# Shaping a nanobody against a Pseudomonas DUF5629 protein

The target is a DUF5629 domain-containing protein from Pseudomonas, possibly just one domain of it.

Target sequence: MSEPTTLLDTLGNSDMLEIDGLHAWQFDLVDGALRIECIDGRDRRVWQFSAEQVQQARAEADGSWRIDSDQGEHHLVCMEAFSGSNDDDEEDEDEAPEQA

The binder is a 126-residue nanobody (VHH), starting as: QVQLVESGGALVQPGGSLRLSCAASGFISSISTMRWYRQAPGKEREWVAAILMRNGATTYEDSVKGRFTISRDDARNTVYLQMNSLKPEDTAVYYCAAYSRRYLGPRRIIMTPYHWGQGTQVTVSS

This is the structural model for those sequences.
């Protein structure tokens, strides 16, 4: 079970993100669009990526991602709650149905 | 509700060690990650370390890598932060935070903090 994973799939299972070396305090994924909020010293920083920009993200060999915004290219690290994609099917009981 | 209680903060000398505890109680089954943050006087709260509760994976802010270790004791519902080689720059109030992944309808996921502890003071003497 080793299909290539998209950034969108990875985000759906992510518990923690880092963007450009900054710890994301929270993130919001809506219809494939991604919003990330960080606190950097005294400043709150927000990145916004459209669904298309998320779709066009490129995987790096180390499991991180390159993603473009209107402001340029960013490096995104996703920490997943489940090691490996669809981790040996135990994650089936953890995922809420989309039909709600 | 979930309650988080930090303990173990103390005054220590540079180069010393401390272990902080974050005891969780209440309905803790929804917690996806536990994280440590710290806030030095006059600064904003910053992230230190996190542990993913389902698989035990850990991650650290760069300045503490190799010195701090986050771990857990599932029987006690407690997360620890072992801090070694402490420096004056590590002086802060340390907080633990519980995060959950929330599904807010079709195609919407939010990862946001939903509970914080009261904090425990760590002072590395200078």
């Amino acid at each position: 079970m080793s299909e290539p994973t998209t950034l969108l799939d990875t985000l759906g299972n992510s518990d923690m993100l880092e963007i450009d070396g900054l710890h994301a305090w929270q993130f919001d994924l809506v219809d494939g669009a991604l919003r990330i909020e960080c606190i950097d010293g005294r400043d709150r920083r927000v990145w916004q990526f459209s669904a298309e920009q998320v779709q066009q993200a490129r995987a790096e060999a180390d499991g991180s991602w390159r993603i473009d915004s209107d402001q340029g290219e960013h490096h995104l690290v996703c920490m997943e709650a489940f090691s490996g994609s669809n981790d040996d099917d135990e994650e089936d009981e953890d995922e809420a149905p989309e039909q709600a | 509700q979930v309650q988080l209680v930090e303990s173990g903060g103390a005054l220590v000398q540079p180069g010393g060690s401390l272990r902080l505890s974050c005891a969780a109680s209440g309905f803790i089954s929804s917690i996806s990650t536990m994280r440590w943050y710290r806030q030095a006087p006059g600064k904003e709260r910053e992230w230190v370390a996190a542990i993913l509760m389902r698989n035990g994976a850990t991650t650290y802010e760069d300045s503490v890598k190799g010195r701090f270790t986050i771990s857990r004791d599932d029987a006690r519902n407690t997360v620890y932060l072992q801090m070694n080689s402490l420096k004056p720059e590590d002086t802060a109030v340390y907080y633990c935070a519980a995060y959950s992944r929330r599904y807010l309808g079709p195609r919407r996921i939010i990862m946001t903090p939903y509970h914080w502890g009261q904090g425990t003071q760590v002072t590395v003497s200078s």

Numbering is sequential along each chain and follows no antibody scheme. The site centers on target strand residues D15, M16 and W25 to V30, with loop residues such as H23, D31 and A81 around them. At the start, the binder's CDR3 loop runs along W25 to D31, CDR1 reaches D15 and M16, and CDR2 lies near A81.

All structures and outcomes here are computed, not measured. Each variant is compared with the baseline, the best design so far, and every edit is to the binder.

## 1. R108Y

What does R108Y do to affinity? It is predicted to raise it, and the edit joins the baseline. This CDR3 arginine forms a salt bridge with target D28 and rests against V30. Tyrosine gives up the bridge and covers both V30 and D31, while binder R107 gains a backbone hydrogen bond with target G32. A flat ring may seat this end of the loop better.

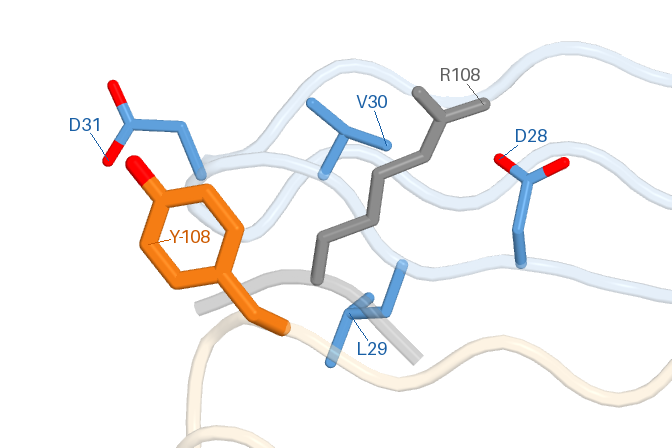
R108Y, with the old side chain gray, the new one orange and target D28 to D31 blue. Dashes in these pictures mark polar contacts in a single prediction; a bond that most other predictions lack is treated as absent in the text.

## 2. R54K, P106G and I109Y

Are R54K, P106G and I109Y together harmful or helpful? Very harmful, by prediction, so the baseline stays. Beforehand, R54 in CDR2 and P106 in CDR3 only graze the target, while I109 nestles against target L11 and L29. The variant cannot be placed reliably. Tyrosine might crowd that hydrophobic patch, or glycine loosen the loop, but no single edit can be blamed.

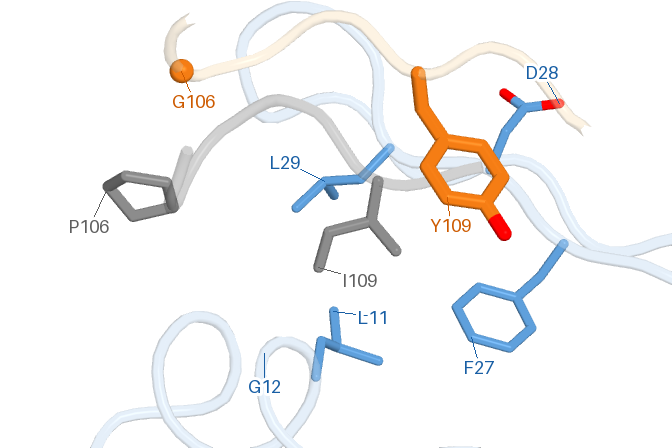
I109Y and P106G laid onto the earlier pose, near target L11, F27 and L29.

## 3. T112L

What is the call on T112L: keep, cut or indifferent? Cut; predicted binding worsens. Threonine in CDR3 lies against target Q26, whereas leucine finds no steady partner. The binder shifts, and its Y99 loses a hydrogen bond to the target W25 backbone. A small polar side chain seems the better neighbor for glutamine.

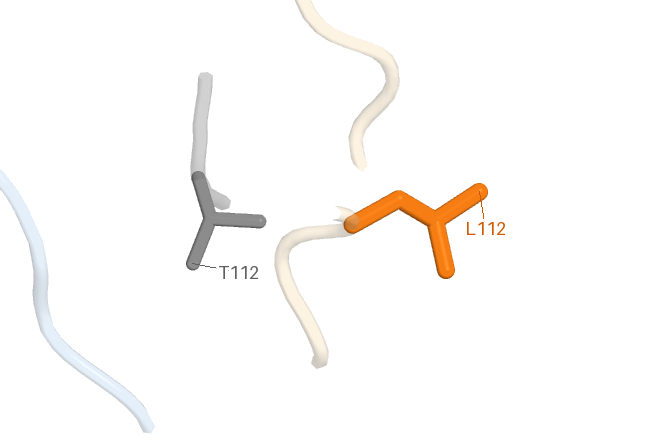
T112L, with the old binder laid onto the new pose and no target residue close enough to draw.

## 4. S30T, R101K and I109V

Would S30T, R101K and I109V leave binding unaffected? No, it is predicted to drop, and none is kept. Binder position 30 has no steady contact either way. K101 still hydrogen-bonds to the target backbone but lacks arginine's salt bridge with D15. The shorter V109 holds target L29 but loses L11, and the pose shifts. Either loss could contribute.

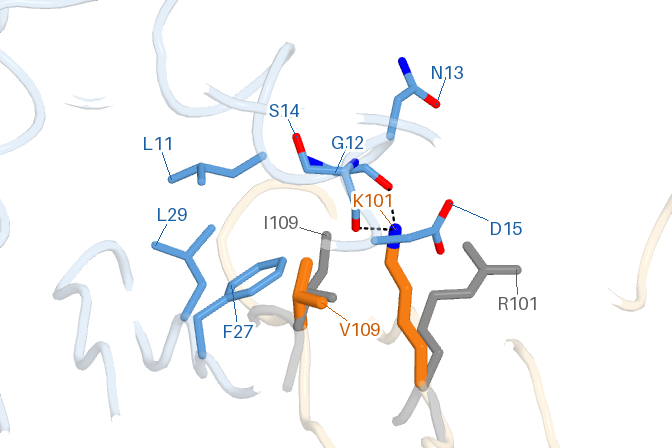
R101K and I109V near target L11, D15 and L29, with the old binder laid onto the new pose.

## 5. R101S

Is R101S worth making? Probably not; binding is predicted to fall sharply. This CDR3 arginine hydrogen-bonds to the target G12 backbone and pairs with the negative charge of D15. With serine, no dependable arrangement emerges, plausibly because it has neither the reach nor the charge.

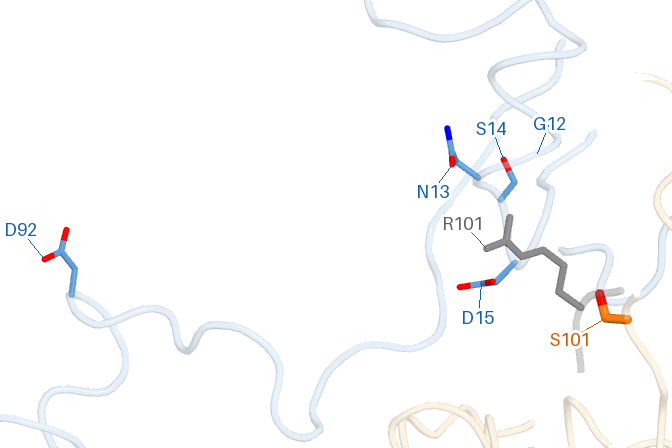
R101S beside target G12 to D15 and D92.

## 6. P106M

What does P106M do to affinity? It lowers it in the prediction, so proline stays. Proline only brushes target L8 and L29, yet the methionine variant's placement is uncertain. The contacts do not explain this; proline's rigid ring may help shape CDR3.

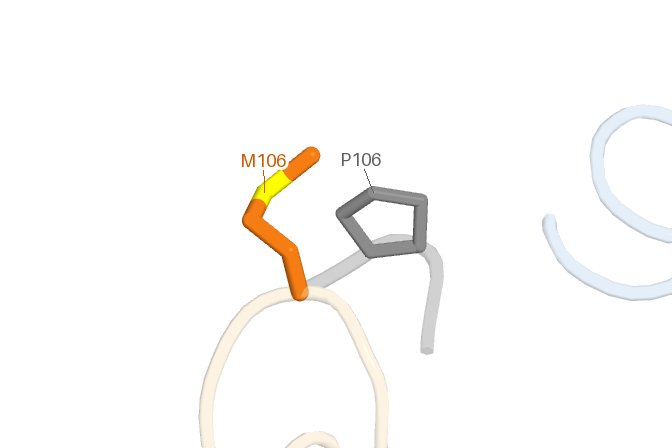
P106M laid onto the earlier pose, with no target residue close enough to draw.

## 7. I110R

Is I110R harmful or helpful? Neither, apparently: predicted binding is about the same, and isoleucine stays. It skims target F27 and D28, while arginine leans on D28 without forming a salt bridge. Placing opposite charges close together does not guarantee a gain.

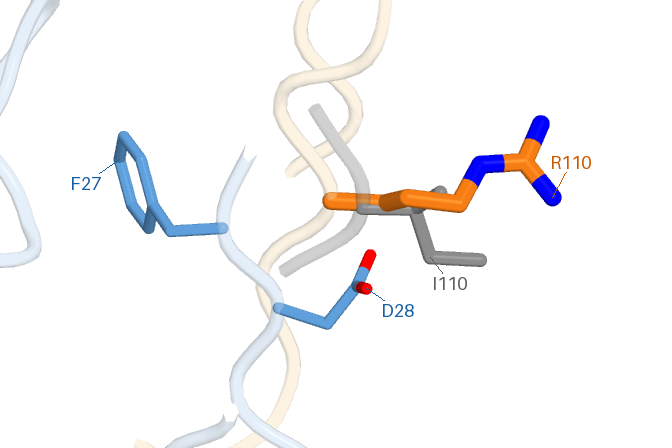
I110R beside target F27 and D28.

## 8. Y99W

Keep, cut or indifferent on Y99W? Keep; predicted binding improves greatly, giving a new baseline. Both CDR3 residues lie against target W25 and hydrogen-bond to its backbone, but tryptophan's larger ring may fit it more fully. Elsewhere, gains include a salt bridge from binder E44 to target R42 and a hydrogen bond from binder T112 to target Q26. Losses include binder R35's bond to the target D15 backbone.

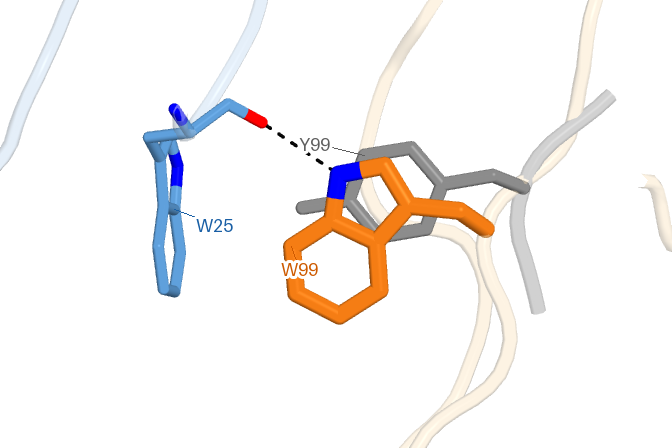
Y99W beside target W25.

## 9. S32A, Y103P and M111I

Is it true that S32A, Y103P and M111I leave binding unaffected? No, it is predicted to rise, and all three carry forward. In CDR1, alanine settles against target D15, which serine only grazes. In CDR3, P103 loses tyrosine's faint touch on target G12, and I111 keeps methionine's backbone bond and packing with F27 but leaves D15. Binder R54 also gains a hydrogen bond to the target N13 backbone. The fit around D15 may improve, though the credit cannot be divided.

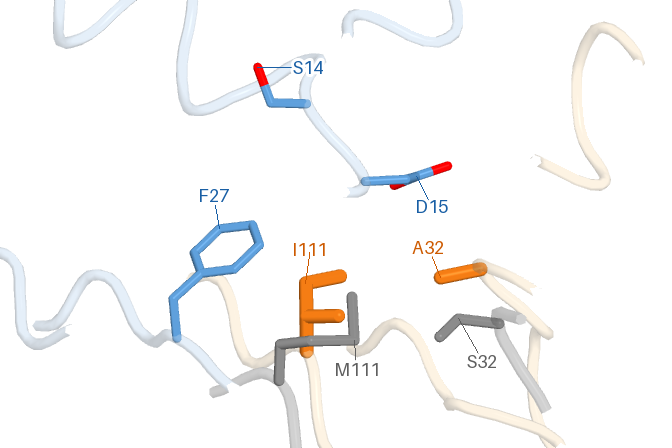
M111I and S32A beside target S14, D15 and F27.

## 10. W99I

Is W99I worth a try? Probably not; a steep fall in binding is predicted. Tryptophan offers target W25 both a broad ring and a hydrogen bond to its backbone, as tyrosine does. Isoleucine's side chain can supply neither, which may be why the complex cannot be modelled with confidence.

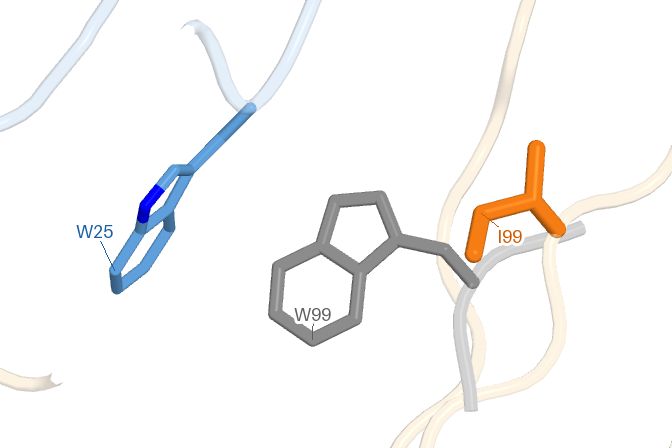
W99I beside target W25.

## 11. A32V

What does A32V do to affinity? It is predicted to lower it greatly, so alanine stays. Alanine sits snugly against target D15, while valine hardly meets it. The binder shifts, its W47 losing target M16 and its L52 losing D15 and A81. The space seems too tight for a branched side chain.

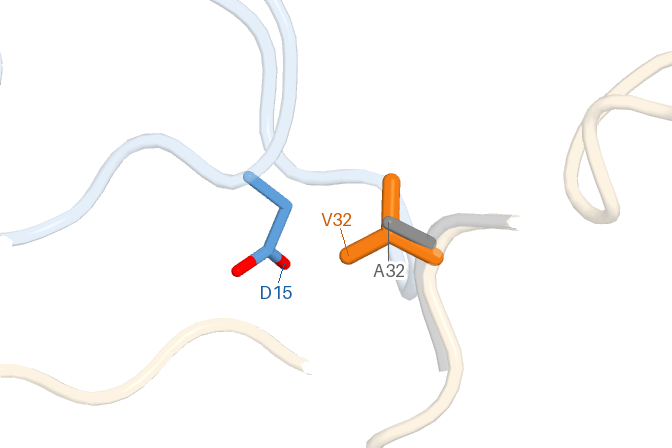
A32V near target D15, with the old binder laid onto the new pose.

## 12. R101G

Is R101G harmful or helpful? Very harmful, by prediction, and it is dropped. Glycine removes the side chain that links to target G12 and D15, and no trustworthy pose remains. Together with the serine result, this suggests that the position needs arginine's long, charged reach.

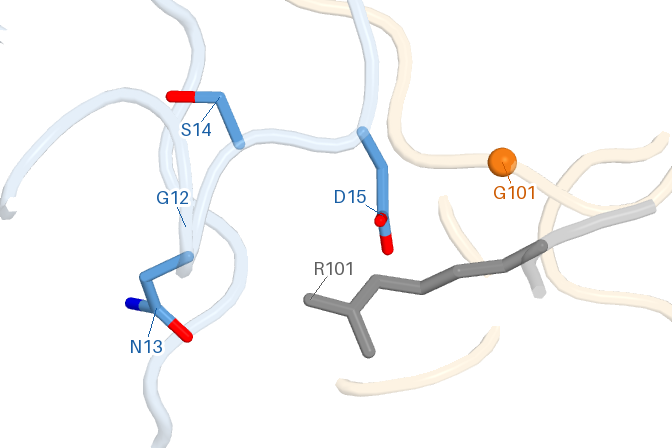
R101G laid onto the earlier pose, near target G12 to D15.

## 13. T112M

What is the call on T112M: keep, cut or indifferent? Cut; predicted binding is far worse. Threonine now both touches and hydrogen-bonds to target Q26, while the methionine variant has no reliable placement. Like leucine, methionine adds bulk and removes the hydroxyl, and either change may matter.

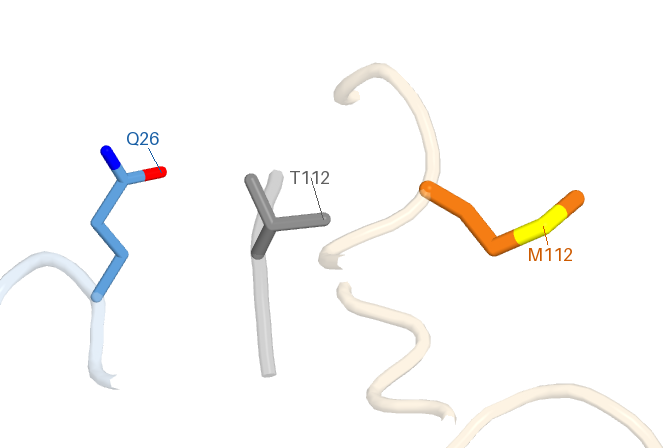
T112M laid onto the earlier pose, near target Q26.

## 14. R107Y

Would R107Y leave binding unaffected? No, a large drop is predicted, so arginine stays. It lies against target D31 and pairs with it backbone to backbone. Tyrosine keeps those contacts and adds L8 and G32, so the contacts do not explain the result. Losing a positive charge beside an acidic target is one possible cause.

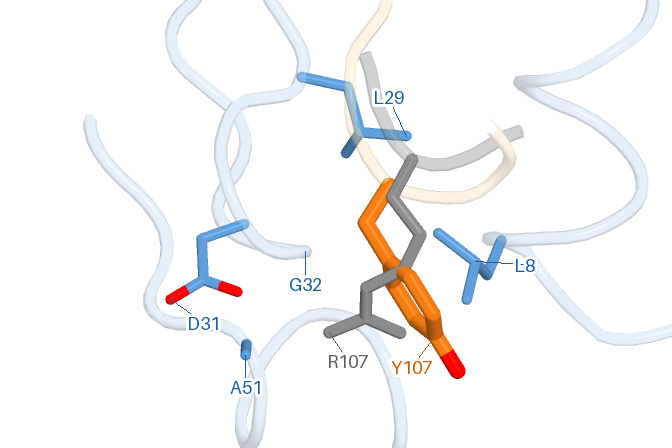
R107Y beside target L8, L29, D31, G32 and A51.

## 15. R54N, W99M and I110M

Are R54N, W99M and I110M worth making? Probably not; binding is predicted to fall a long way. In the baseline, R54 engages target N13, D15 and A81, W99 holds target W25, and I110 touches target D28. The variant's pose is unresolved. Losing the charge or the aromatic ring could explain it, but the edits are not separated.

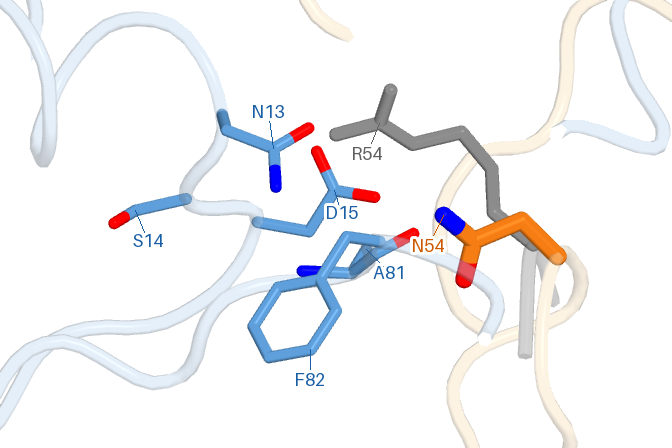
R54N laid onto the earlier pose, near target N13, D15 and A81.

## 16. R35L

What does R35L do to affinity? Predicted affinity falls sharply, and the edit is dropped. This CDR1 arginine lies along target M16 and hydrogen-bonds to the A24 backbone. With leucine, no convincing pose emerges, suggesting that hydrophobic bulk cannot replace arginine's length and polar tip.

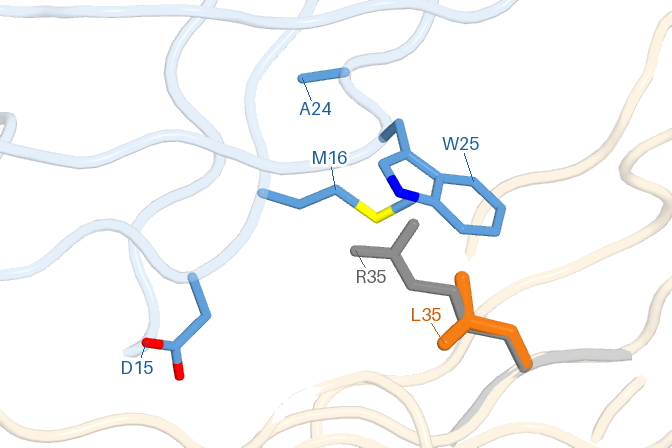
R35L laid onto the earlier pose, near target D15, M16, A24 and W25.

## 17. I109L

Is I109L harmful or helpful? Helpful, by prediction, and it joins the baseline. Leucine keeps isoleucine's contacts with target G12 and L29, including the L29 backbone bond, and also reaches F27. Moving the branch one carbon outward seems to fill this hydrophobic patch better, even though binder L52 loses target A81 and binder I110 loses target D28.

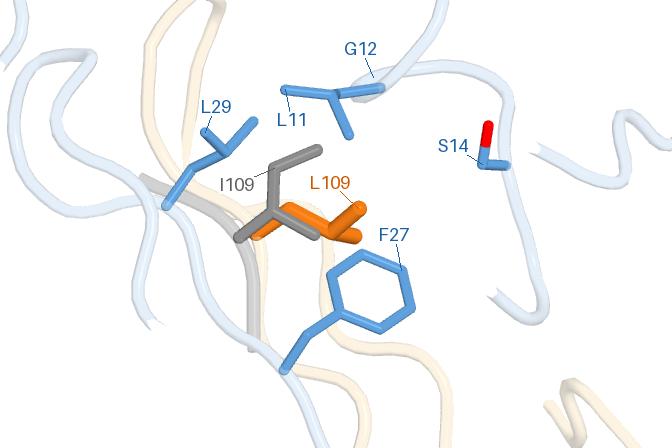
I109L beside target L11, G12, S14, F27 and L29.

## 18. R54Y

Keep, cut or indifferent on R54Y? Cut; predicted binding worsens greatly. Arginine now forms salt bridges with target D15 and E90, bonds to the N13 backbone and rests on A81. The tyrosine variant cannot be positioned reliably, plausibly because a neutral ring cannot pair with those acids.

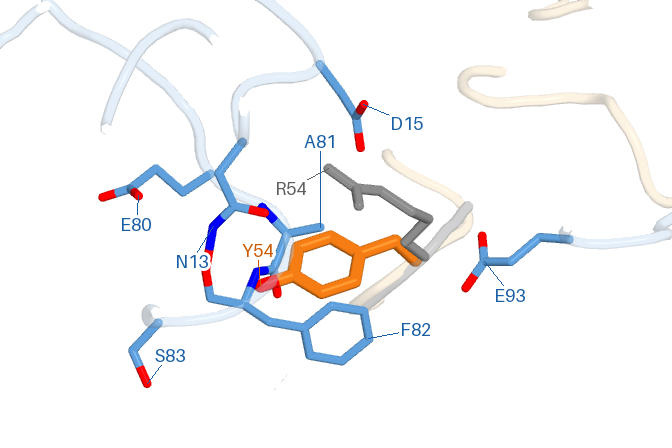
R54Y laid onto the earlier pose, near target N13, D15, A81 and E93.

## What this target wants from a binder

The best design is variant 17, which carries S32A, Y99W, Y103P, R108Y, I109L and M111I. Its predicted binding is far better than the starting design's, and its interface is modelled with confidence.

Final sequence: QVQLVESGGALVQPGGSLRLSCAASGFISSIATMRWYRQAPGKEREWVAAILMRNGATTYEDSVKGRFTISRDDARNTVYLQMNSLKPEDTAVYYCAAWSRRPLGPRYLIITPYHWGQGTQVTVSS

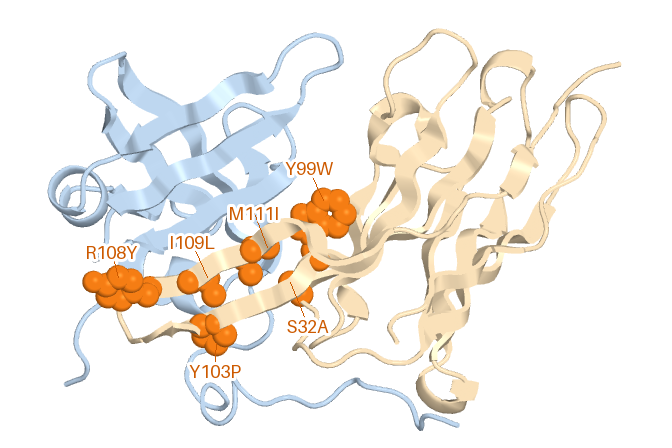
The final complex, with the target pale blue, the binder pale orange and side chains that differ from the start as orange spheres.

The predictions favor a CDR3 that pairs backbone to backbone with the target, through binder positions 107, 109 and 111 against target D31, L29 and F27. Along this stretch they prefer tryptophan at 99 against target W25, tyrosine at 108 over V30, leucine at 109 beside F27 and L29, and a small polar threonine at 112 for Q26. Binder position 110 accepts isoleucine or arginine.

They also favor arginines at binder positions 54 and 101 around target D15, at 35 for M16 and the A24 backbone, and at 107 beside D31. Position 32 does best kept small, and 106 as proline. They weigh against replacing those arginines with neutral residues, removing the aromatic ring at 99, or putting larger hydrophobic side chains at 32 or 112.